# Design review: a nanobody against ClpS

The target is the bacterial Clp protease adaptor ClpS.

Target sequence: MAAPEELHHMKMPTRLGGPVETPDVQDLESTDIAVAPPWMTILHNCDCHTFEEVVKQLMKAIGCSEERGWELAWQVHNTGKAVVKVAPEAECVRVGNILAAIGLIVTVTQS

Starting nanobody, numbered sequentially along the chain: QWQLVESGGGLVQAGGSLRLSCTASGFTFSELIFGWYRQTAGNEREWVALINTRGLALYADSVKGRFTISRDNAKNTVYLQMNSLKPEDTAVYYCTAPPGDRFSRRSAYWGQGTPVTVSS

Computed backbone of the complex, before any changes:
Amino acid sequence: MAAPEELHHMKMPTRLGGPVETPDVQDLESTDIAVAPPWMTILHNCDCHTFEEVVKQLMKAIGCSEERGWELAWQVHNTGKAVVKVAPEAECVRVGNILAAIGLIVTVTQS
Amino acid sequence: QWQLVESGGGLVQAGGSLRLSCTASGFTFSELIFGWYRQTAGNEREWVALINTRGLALYADSVKGRFTISRDNAKNTVYLQMNSLKPEDTAVYYCTAPPGDRFSRRSAYWGQGTPVTVSS
């Protein structure tokens, strides 16, 4: 959903010059919420795929480069698991579902 | 019947270079991913480098910029060029390949290892 945040809310905001110091409005909810730890999608090793299949699915799930996909896949092979996404819960679940769609073994957990 | 044979290890002074070779037989070499691992006494094997079927190379942080992995499919050989060697690079170096390019928890094929000693 690539909608709204953009257009007409919050703003206020177009203060030039000092805005890094402005302040107040930004303070409200965001500071209180920033304490919660993010979620993680963890990819585990399996015997069911080639490296190329895993790398392609990682690129699809997290939008990474081919090189990054290989780094992650090799880490999983080498150590048994790798964190492939750190994000709010809904995003980690979305990533996990894409990986699981071809039978990869994933867990989603809060860090 | 498959075989991975490492060579090129030896004694070298810190700051020096060595090139390790891993010759593979009994495989369809171009279809395999290869890695180098190393092991010091009393420790688990540590991953060093990977090269995939298309020549993309990855390295452990401890060796980036000093080691280069490459492959020559015509000679069925994987190389590890080790430059700017440090005493902490002292280990037995092993060549390995996962079975059939499989993303697997099982052990890959392993060579017997070639020892490298870097003196200070």

All structures and binding outcomes here are computational predictions, and none has been measured.

## Mutant 1

The starting binder takes four substitutions: leucine 50 to asparagine, arginine 54 to glycine, aspartate 101 to isoleucine and arginine 105 to glutamine. The predicted binding outcome, compared with the start, is a loss.

Originally, binder Leu50 rests on target Trp74, Arg54 forms salt bridges with target Glu52 and Glu66, and Asp101 shares a backbone hydrogen bond with target Phe51. Binder Arg105 has no stable partner. The mutant cannot be placed reliably, so lost packing and charge pairing are only possible causes. The starting sequence remains the working design.

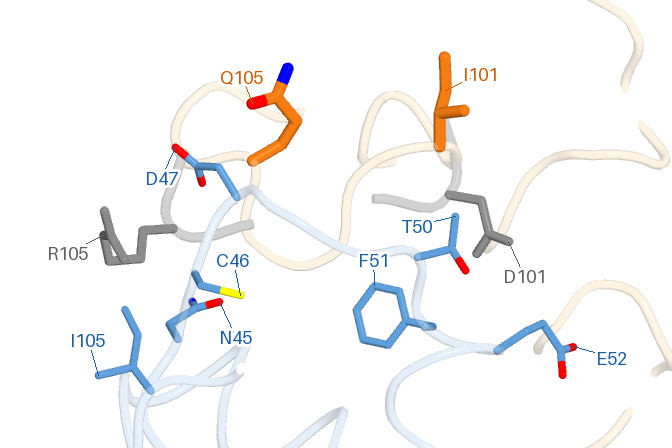
Arginine 105 to glutamine and aspartate 101 to isoleucine, overlaid on the earlier pose, with old side chains gray, new ones orange and target residues, including Asp47, Phe51 and Glu52, blue. Throughout, dashed lines are the polar contacts of just the one model drawn; only those that persist from model to model count as bonds in the text.

## Mutant 2

In this model, changing leucine 50 to alanine, asparagine 52 to aspartate, serine 104 to phenylalanine and arginine 105 to histidine appears to leave the binder much worse at binding.

In the working design, Leu50 and Asn52 lie against target Trp74 and Trp70 respectively, and the Ser104 backbone hydrogen-bonds to target His77. Less hydrocarbon and a new charge may suit those tryptophans poorly, but no dependable pose is available to check this.

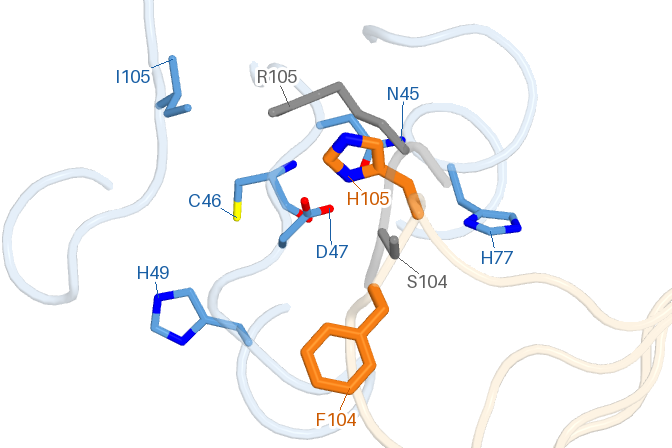
Serine 104 to phenylalanine and arginine 105 to histidine, overlaid on the earlier pose near target Asn45, Asp47 and His77.

## Mutant 3

Changing leucine 58 to valine and phenylalanine 103 to tryptophan makes predicted binding much stronger.

Binder Phe103, in CDR3, sits in a pocket lined by target Asn45, Cys46, Phe51, Val54, Ala73 and Val76. Tryptophan keeps these contacts and the backbone bond to target His49, reaches target Leu43 and His77, and hydrogen-bonds to the target Ala73 backbone. Its larger ring probably fills the pocket better, and it carries an NH donor that phenylalanine lacks.

In CDR2, Val58 trades target Trp70 and Glu71 for Glu67, while binder Tyr37 gains a hydrogen bond to target Trp74. The contributions of the two substitutions cannot be separated, and both enter the working design.

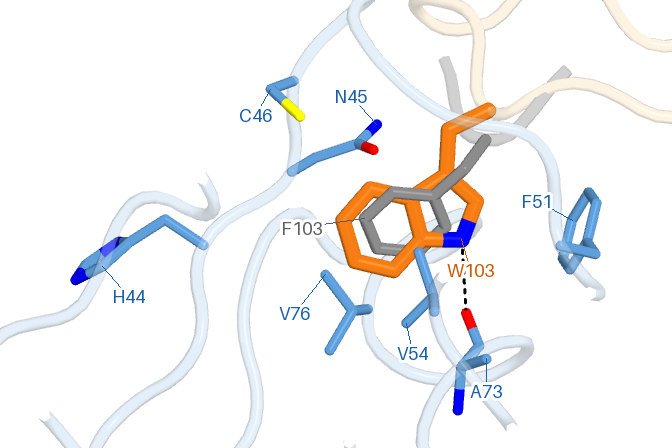
Phenylalanine 103 to tryptophan among target Asn45, Cys46, Phe51, Val54, Ala73 and Val76.

## Mutant 4

Changing isoleucine 33 to tryptophan and leucine 56 to lysine greatly weakens modelled binding.

Binder Ile33, in CDR1, touches target Phe51, Trp70 and Trp74; its replacement meets only the tryptophans. Binder Lys56 gains a salt bridge to target Glu66 but gives up leucine's packing against target Glu66, Glu67 and Trp70. Binder Tyr37 and Trp47 also lose interactions with target Trp74, and Arg54 loses target Glu52, suggesting that the added bulk or charge unsettles the surrounding fit.

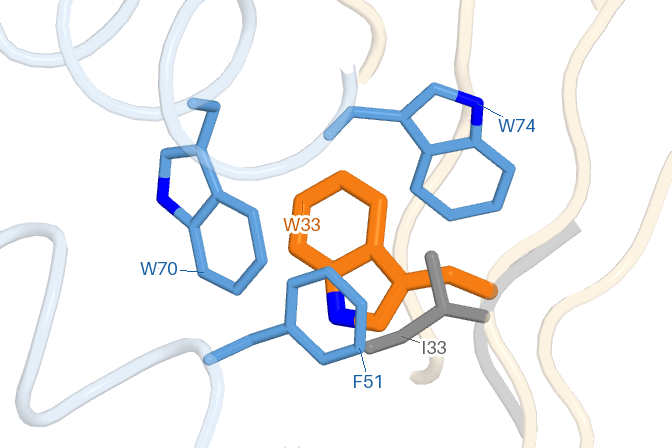
Isoleucine 33 to tryptophan beside target Phe51, Trp70 and Trp74.

## Mutant 5

Changing phenylalanine 34 to tryptophan, leucine 50 to isoleucine, arginine 54 to leucine and leucine 56 to aspartate seems to diminish predicted affinity sharply.

Binder Ile50 retains contact with target Trp70 and Trp74, and position 34 has little contact to lose. The clearer changes are that Leu54 cannot form the salt bridges to target Glu52 and Glu66, and Asp56 leaves target Glu66, Glu67 and Trp70. Removing a positive charge and adding a negative one beside this acidic patch is a plausible cause.

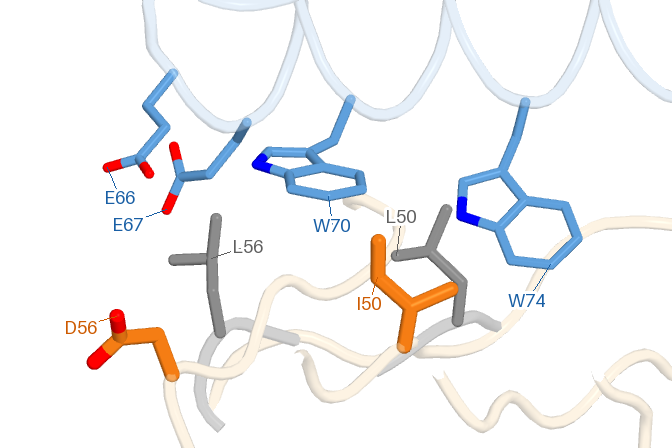
Leucine 50 to isoleucine and leucine 56 to aspartate, with target Glu66, Glu67, Trp70 and Trp74.

## Mutant 6

The computed affinity of the glycine 100 to glutamate mutant, set against the working design, comes out behind.

Neither residue makes a lasting contact with the target, so the contacts do not explain the loss. The working design keeps Gly100.

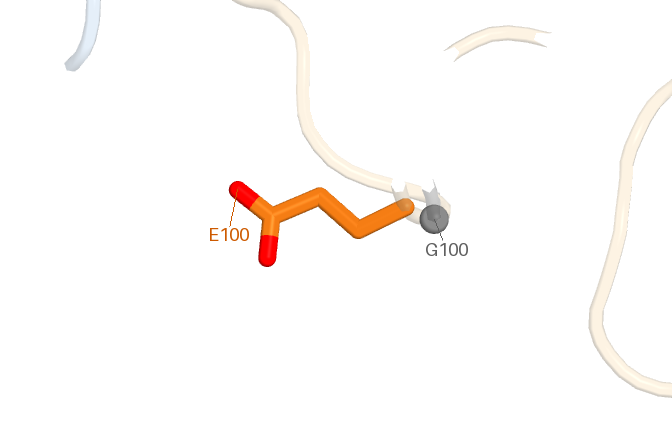
Glycine 100 to glutamate, with no target residue near enough to draw.

## Mutant 7

For proline 98 to alanine, the predicted binding outcome relative to the working design is a gain.

Alanine touches target Phe51, Trp74 and His77, just as proline does. The differences lie further along CDR3: the backbone bond to target Phe51 passes from binder Asp101 to Gly100, binder Ser104 meets target Asp47, and binder Trp103 loses contact with target His77. Removing proline's ring may let the loop settle more favorably while keeping position 98 small. Ala98 is carried forward.

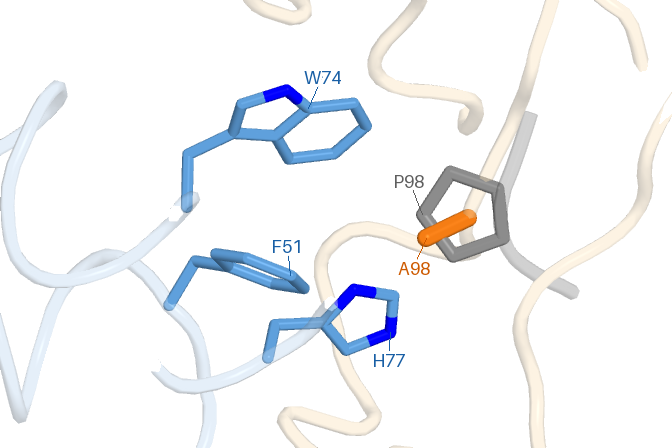
Proline 98 to alanine against target Phe51, Trp74 and His77.

## Mutant 8

In this model, changing leucine 50 to aspartate, leucine 56 to phenylalanine, glycine 100 to leucine and arginine 106 to methionine appears to leave a far poorer binder.

Binder Asp50 puts a charge where leucine covers target Trp70 and Trp74, and Met106 cannot keep the salt bridge to target Asp47. The other substitutions alter residues that meet the target's helix around Glu67 and its Phe51 backbone. With no trustworthy pose, any of them could contribute.

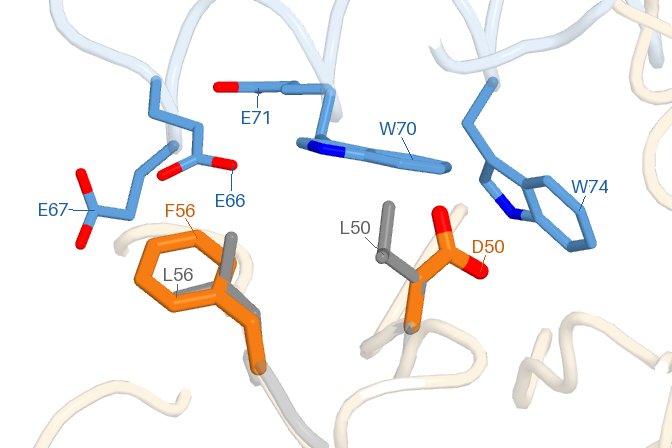
Leucine 56 to phenylalanine and leucine 50 to aspartate, overlaid on the earlier pose near target Glu66, Glu67, Trp70 and Trp74.

## Mutant 9

Changing aspartate 101 to arginine makes predicted binding essentially no different.

Either residue only grazes target His49 and Thr50. Tolerance of a charge reversal suggests that this side chain contributes little to the interface. The working design is unchanged.

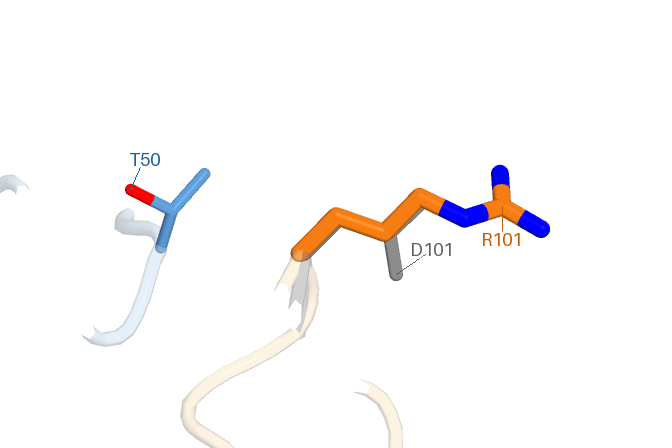
Aspartate 101 to arginine near target Thr50.

## Mutant 10

Changing leucine 50 to isoleucine, asparagine 52 to leucine, leucine 56 to isoleucine and serine 107 to isoleucine severely weakens modelled binding.

Binder Leu50, Asn52 and Leu56 all lean on target Trp70, whereas binder Ser107 has no regular partner. Every replacement is hydrophobic, so hydrophobicity alone seems insufficient, and side-chain shape around that ring may matter. The mutant's placement is too uncertain to confirm this.

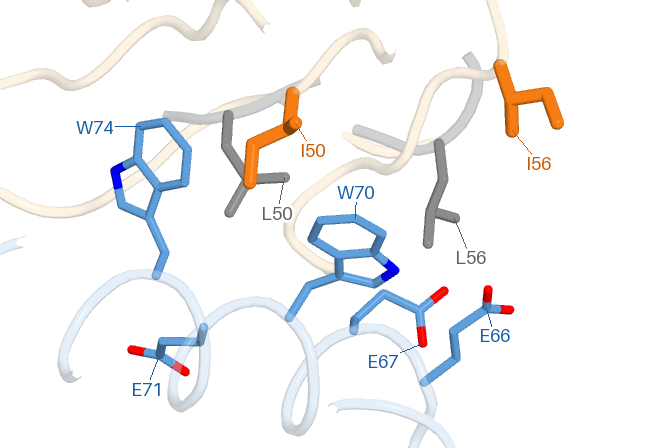
Leucine 50 to isoleucine and leucine 56 to isoleucine, with target Glu66, Glu67, Trp70 and Trp74.

## Mutant 11

Changing aspartate 101 to arginine and arginine 105 to proline seems to leave predicted affinity intact.

Binder position 101 stays peripheral. In the working design, Arg105 hydrogen-bonds to target Asn45 through its backbone and to the target Thr79 backbone through its side chain. Proline replaces these bonds with packing against target Asn45 and Cys46, so either the exchange is even or the bonds are worth little. Neither substitution is adopted here.

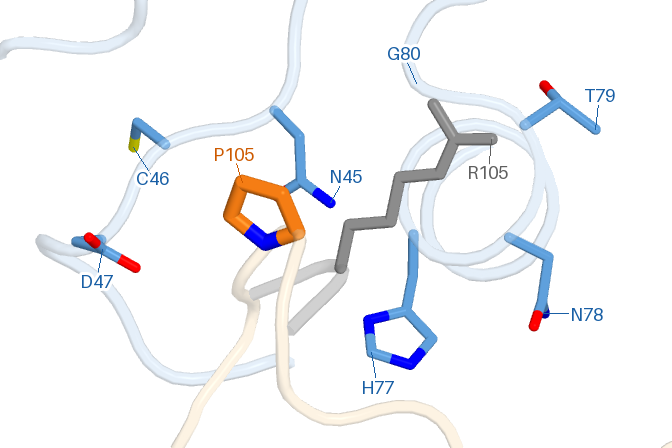
Arginine 105 to proline near target Asn45, Cys46 and Thr79.

## Mutant 12

With isoleucine 33 to valine and arginine 105 to glycine, computed affinity comes out about even with the working design.

Binder Val33 keeps target Trp70 and Trp74 but no longer reaches Phe51. Binder Gly105 merely brushes target Asn45 and His77, and Ser107 gains a hydrogen bond to target Asn78. A slightly smaller aliphatic residue at 33 and a missing side chain at 105 appear tolerable together. The working design stands.

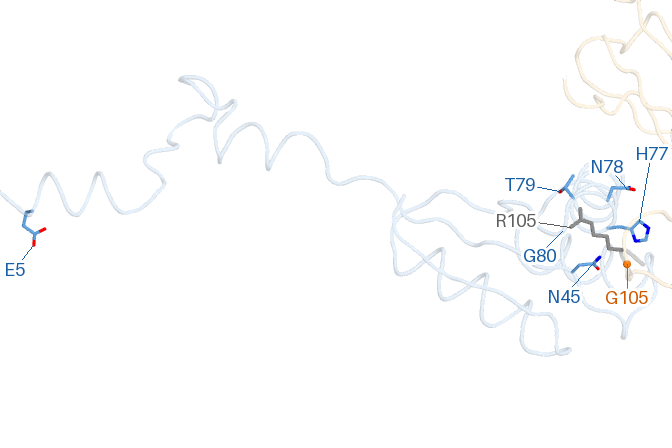
Arginine 105 to glycine near target Asn45, His77, Asn78 and Thr79.

## Mutant 13

For proline 99 to isoleucine, glycine 100 to glutamate, aspartate 101 to arginine and serine 107 to tyrosine, the predicted binding outcome against the working design is a gain.

Binder Glu100 keeps the backbone bond to target Phe51, and now lies against target Glu52 and hydrogen-bonds to its backbone, despite their like charges. The binder Tyr107 backbone bonds to target His77, which Trp103 also touches again. Binder Ile99 and Arg101 remain marginal.

Glu100 is unfavorable alone in mutant 6, so its effect may depend on the surrounding loop, which now includes Ala98, Ile99 and a positive Arg101. No single substitution can take the credit, and all four join the working design.

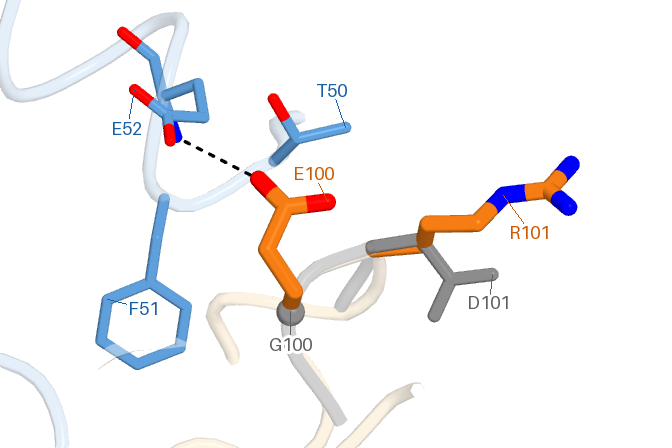
Glycine 100 to glutamate and aspartate 101 to arginine beside target Thr50, Phe51 and Glu52.

## Mutant 14

In this model, arginine 105 to proline appears to leave the binder no better or worse at binding.

Proline still touches target Asn45 but loses the backbone bond to it, along with contact with target Thr79 and Gly80. Small gains elsewhere, including a hydrogen bond from binder Ser104 to target Asp47, may compensate. The working design retains Arg105.

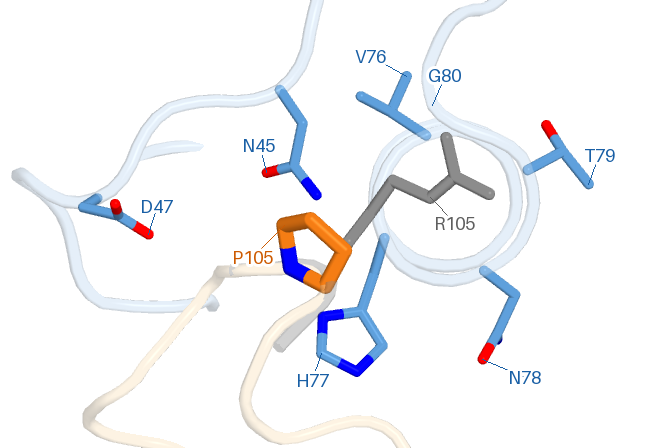
Arginine 105 to proline, with target Asn45, Asp47, Thr79 and Gly80.

## Mutant 15

Changing alanine 98 to leucine and tryptophan 103 to leucine makes predicted binding much weaker.

Binder Leu103 keeps the backbone bond to target His49, but loses pocket contacts including target Leu43, Cys46 and Val54, and the hydrogen bond to target Ala73. Binder Leu98 has the same partners as alanine, yet the backbone bond to target Phe51 shifts from binder Glu100 to Arg101. An underfilled pocket and a displaced loop could both contribute.

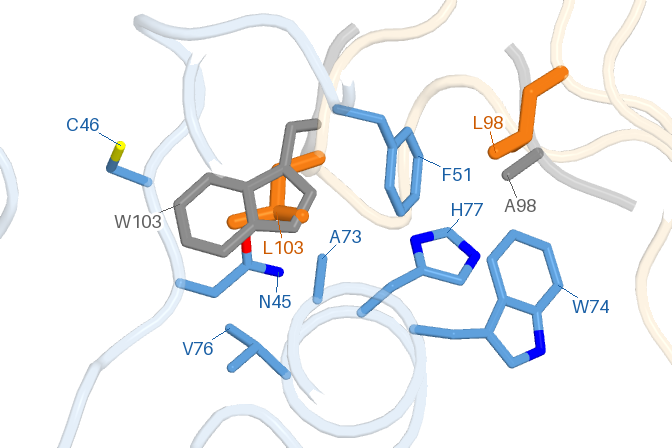
Tryptophan 103 to leucine and alanine 98 to leucine among target Phe51, Ala73, Trp74, Val76 and His77.

## Mutant 16

Changing alanine 98 to leucine and arginine 102 to histidine greatly weakens modelled binding.

Binder Leu98 loses target Phe51, and His102 lacks arginine's salt bridge to target Asp47. Binder Glu100 also loses its bonds to the target Phe51 and Glu52 backbone. Both Leu98 mutants disturb Glu100, which suggests crowding at position 98, although neither tests that substitution alone.

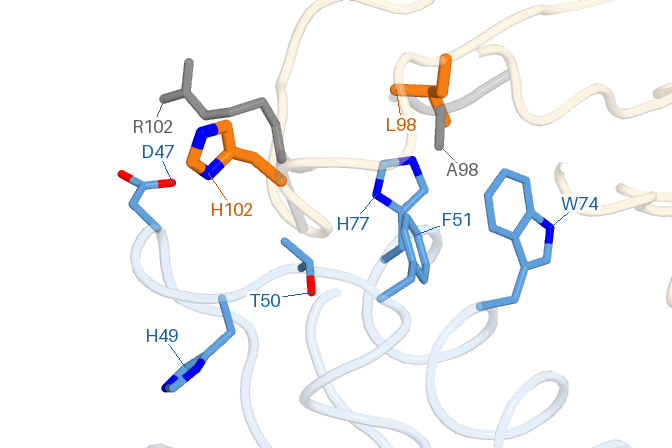
Alanine 98 to leucine and arginine 102 to histidine near target Asp47, Phe51, Trp74 and His77.

## Mutant 17

Changing arginine 105 to glutamate seems to preserve predicted affinity.

Glutamate keeps the packing and backbone bond with target Asn45 while giving up target Thr79 and Gly80. A backbone bond needs no particular charge, consistent with the tolerance at this position. The working design stays as it is.

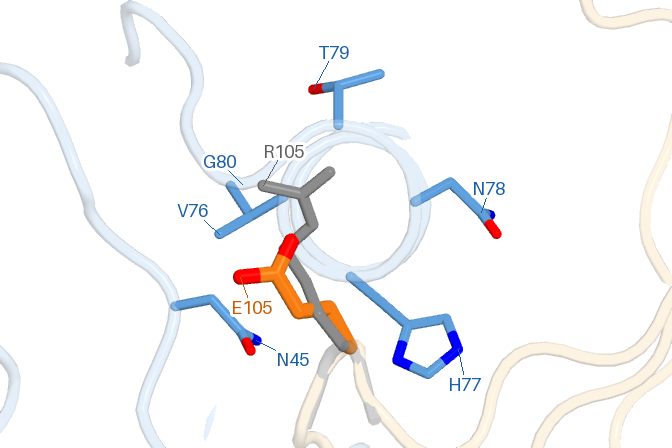
Arginine 105 to glutamate near target Asn45, Thr79 and Gly80.

## Mutant 18

With leucine 50 to tyrosine and arginine 105 to glutamate, computed affinity comes out far behind the working design.

Binder Tyr50 keeps target Trp74 but trades Trp70 for Glu71, and the binder's framework residues Tyr37 and Trp47 both lose their packing against target Trp74. Binder Glu105 now bonds to the target Gly80 backbone. Since Glu105 alone is neutral, Tyr50 is the likely cause, perhaps because its ring holds the framework away from the helix.

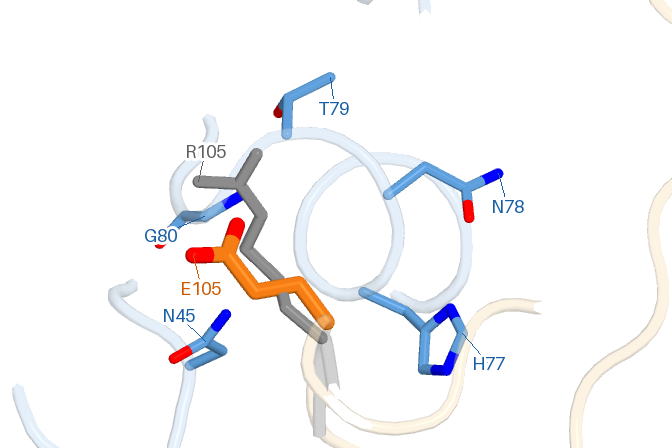
Arginine 105 to glutamate, with the old binder overlaid on the new pose, near target Asn45, Thr79 and Gly80.

## Mutant 19

For glycine 35 to tryptophan and arginine 105 to serine, the predicted binding outcome against the working design is a large loss.

Binder Gly35 scarcely reaches target Trp74. Tryptophan contacts both that ring and target His77, but binder Ile33 and Ala98 lose their own contacts with Trp74. Binder Ser105 retains the backbone bond to target Asn45. Given the tolerance at 105, the likelier explanation is that Trp35 displaces its neighbors.

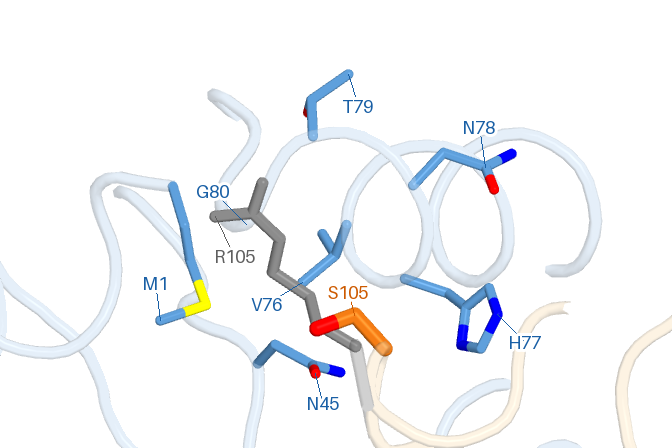
Arginine 105 to serine near target Asn45, His77 and Thr79.

## The resulting design

The best design is mutant 13, predicted to bind far better than the start and modelled with a confident interface. It carries Val58, Ala98, Ile99, Glu100, Arg101, Trp103 and Tyr107.

Final sequence: QWQLVESGGGLVQAGGSLRLSCTASGFTFSELIFGWYRQTAGNEREWVALINTRGLAVYADSVKGRFTISRDNAKNTVYLQMNSLKPEDTAVYYCTAAIERRWSRRYAYWGQGTPVTVSS

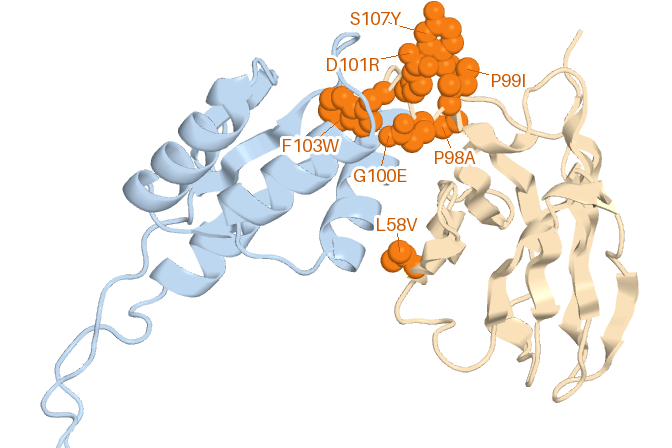
The whole final complex, with the target pale blue, the binder pale orange and side chains that differ from the start as orange spheres.

## What ClpS wants from a binder

The predictions favor a large aromatic residue at binder position 103, with tryptophan filling the pocket and bonding to the target Ala73 backbone. Around it, they favor a small alanine at 98 and a CDR3 backbone that can bond to target His49, Phe51 and His77.

Target Trp70 and Trp74 appear best covered by moderately sized aliphatic residues at binder positions 33, 50 and 56, supported by Asn52 and framework Tyr37 and Trp47. The favored designs also keep positive partners for the target's acids: binder Arg54 for Glu52 and Glu66, and binder Arg102 and Arg106 for Asp47. Binder positions 101 and 105 accept either charge, while glutamate at 100 seems to depend on its neighbors.

The predictions disfavor added bulk at binder positions 33, 35, 50 and 98, polar or charged replacements at 50 and 56, a smaller residue at 103, and removal of the salt-bridging arginines. Most of these cautions are inferred from combined substitutions, and the clearest is against tyrosine at 50.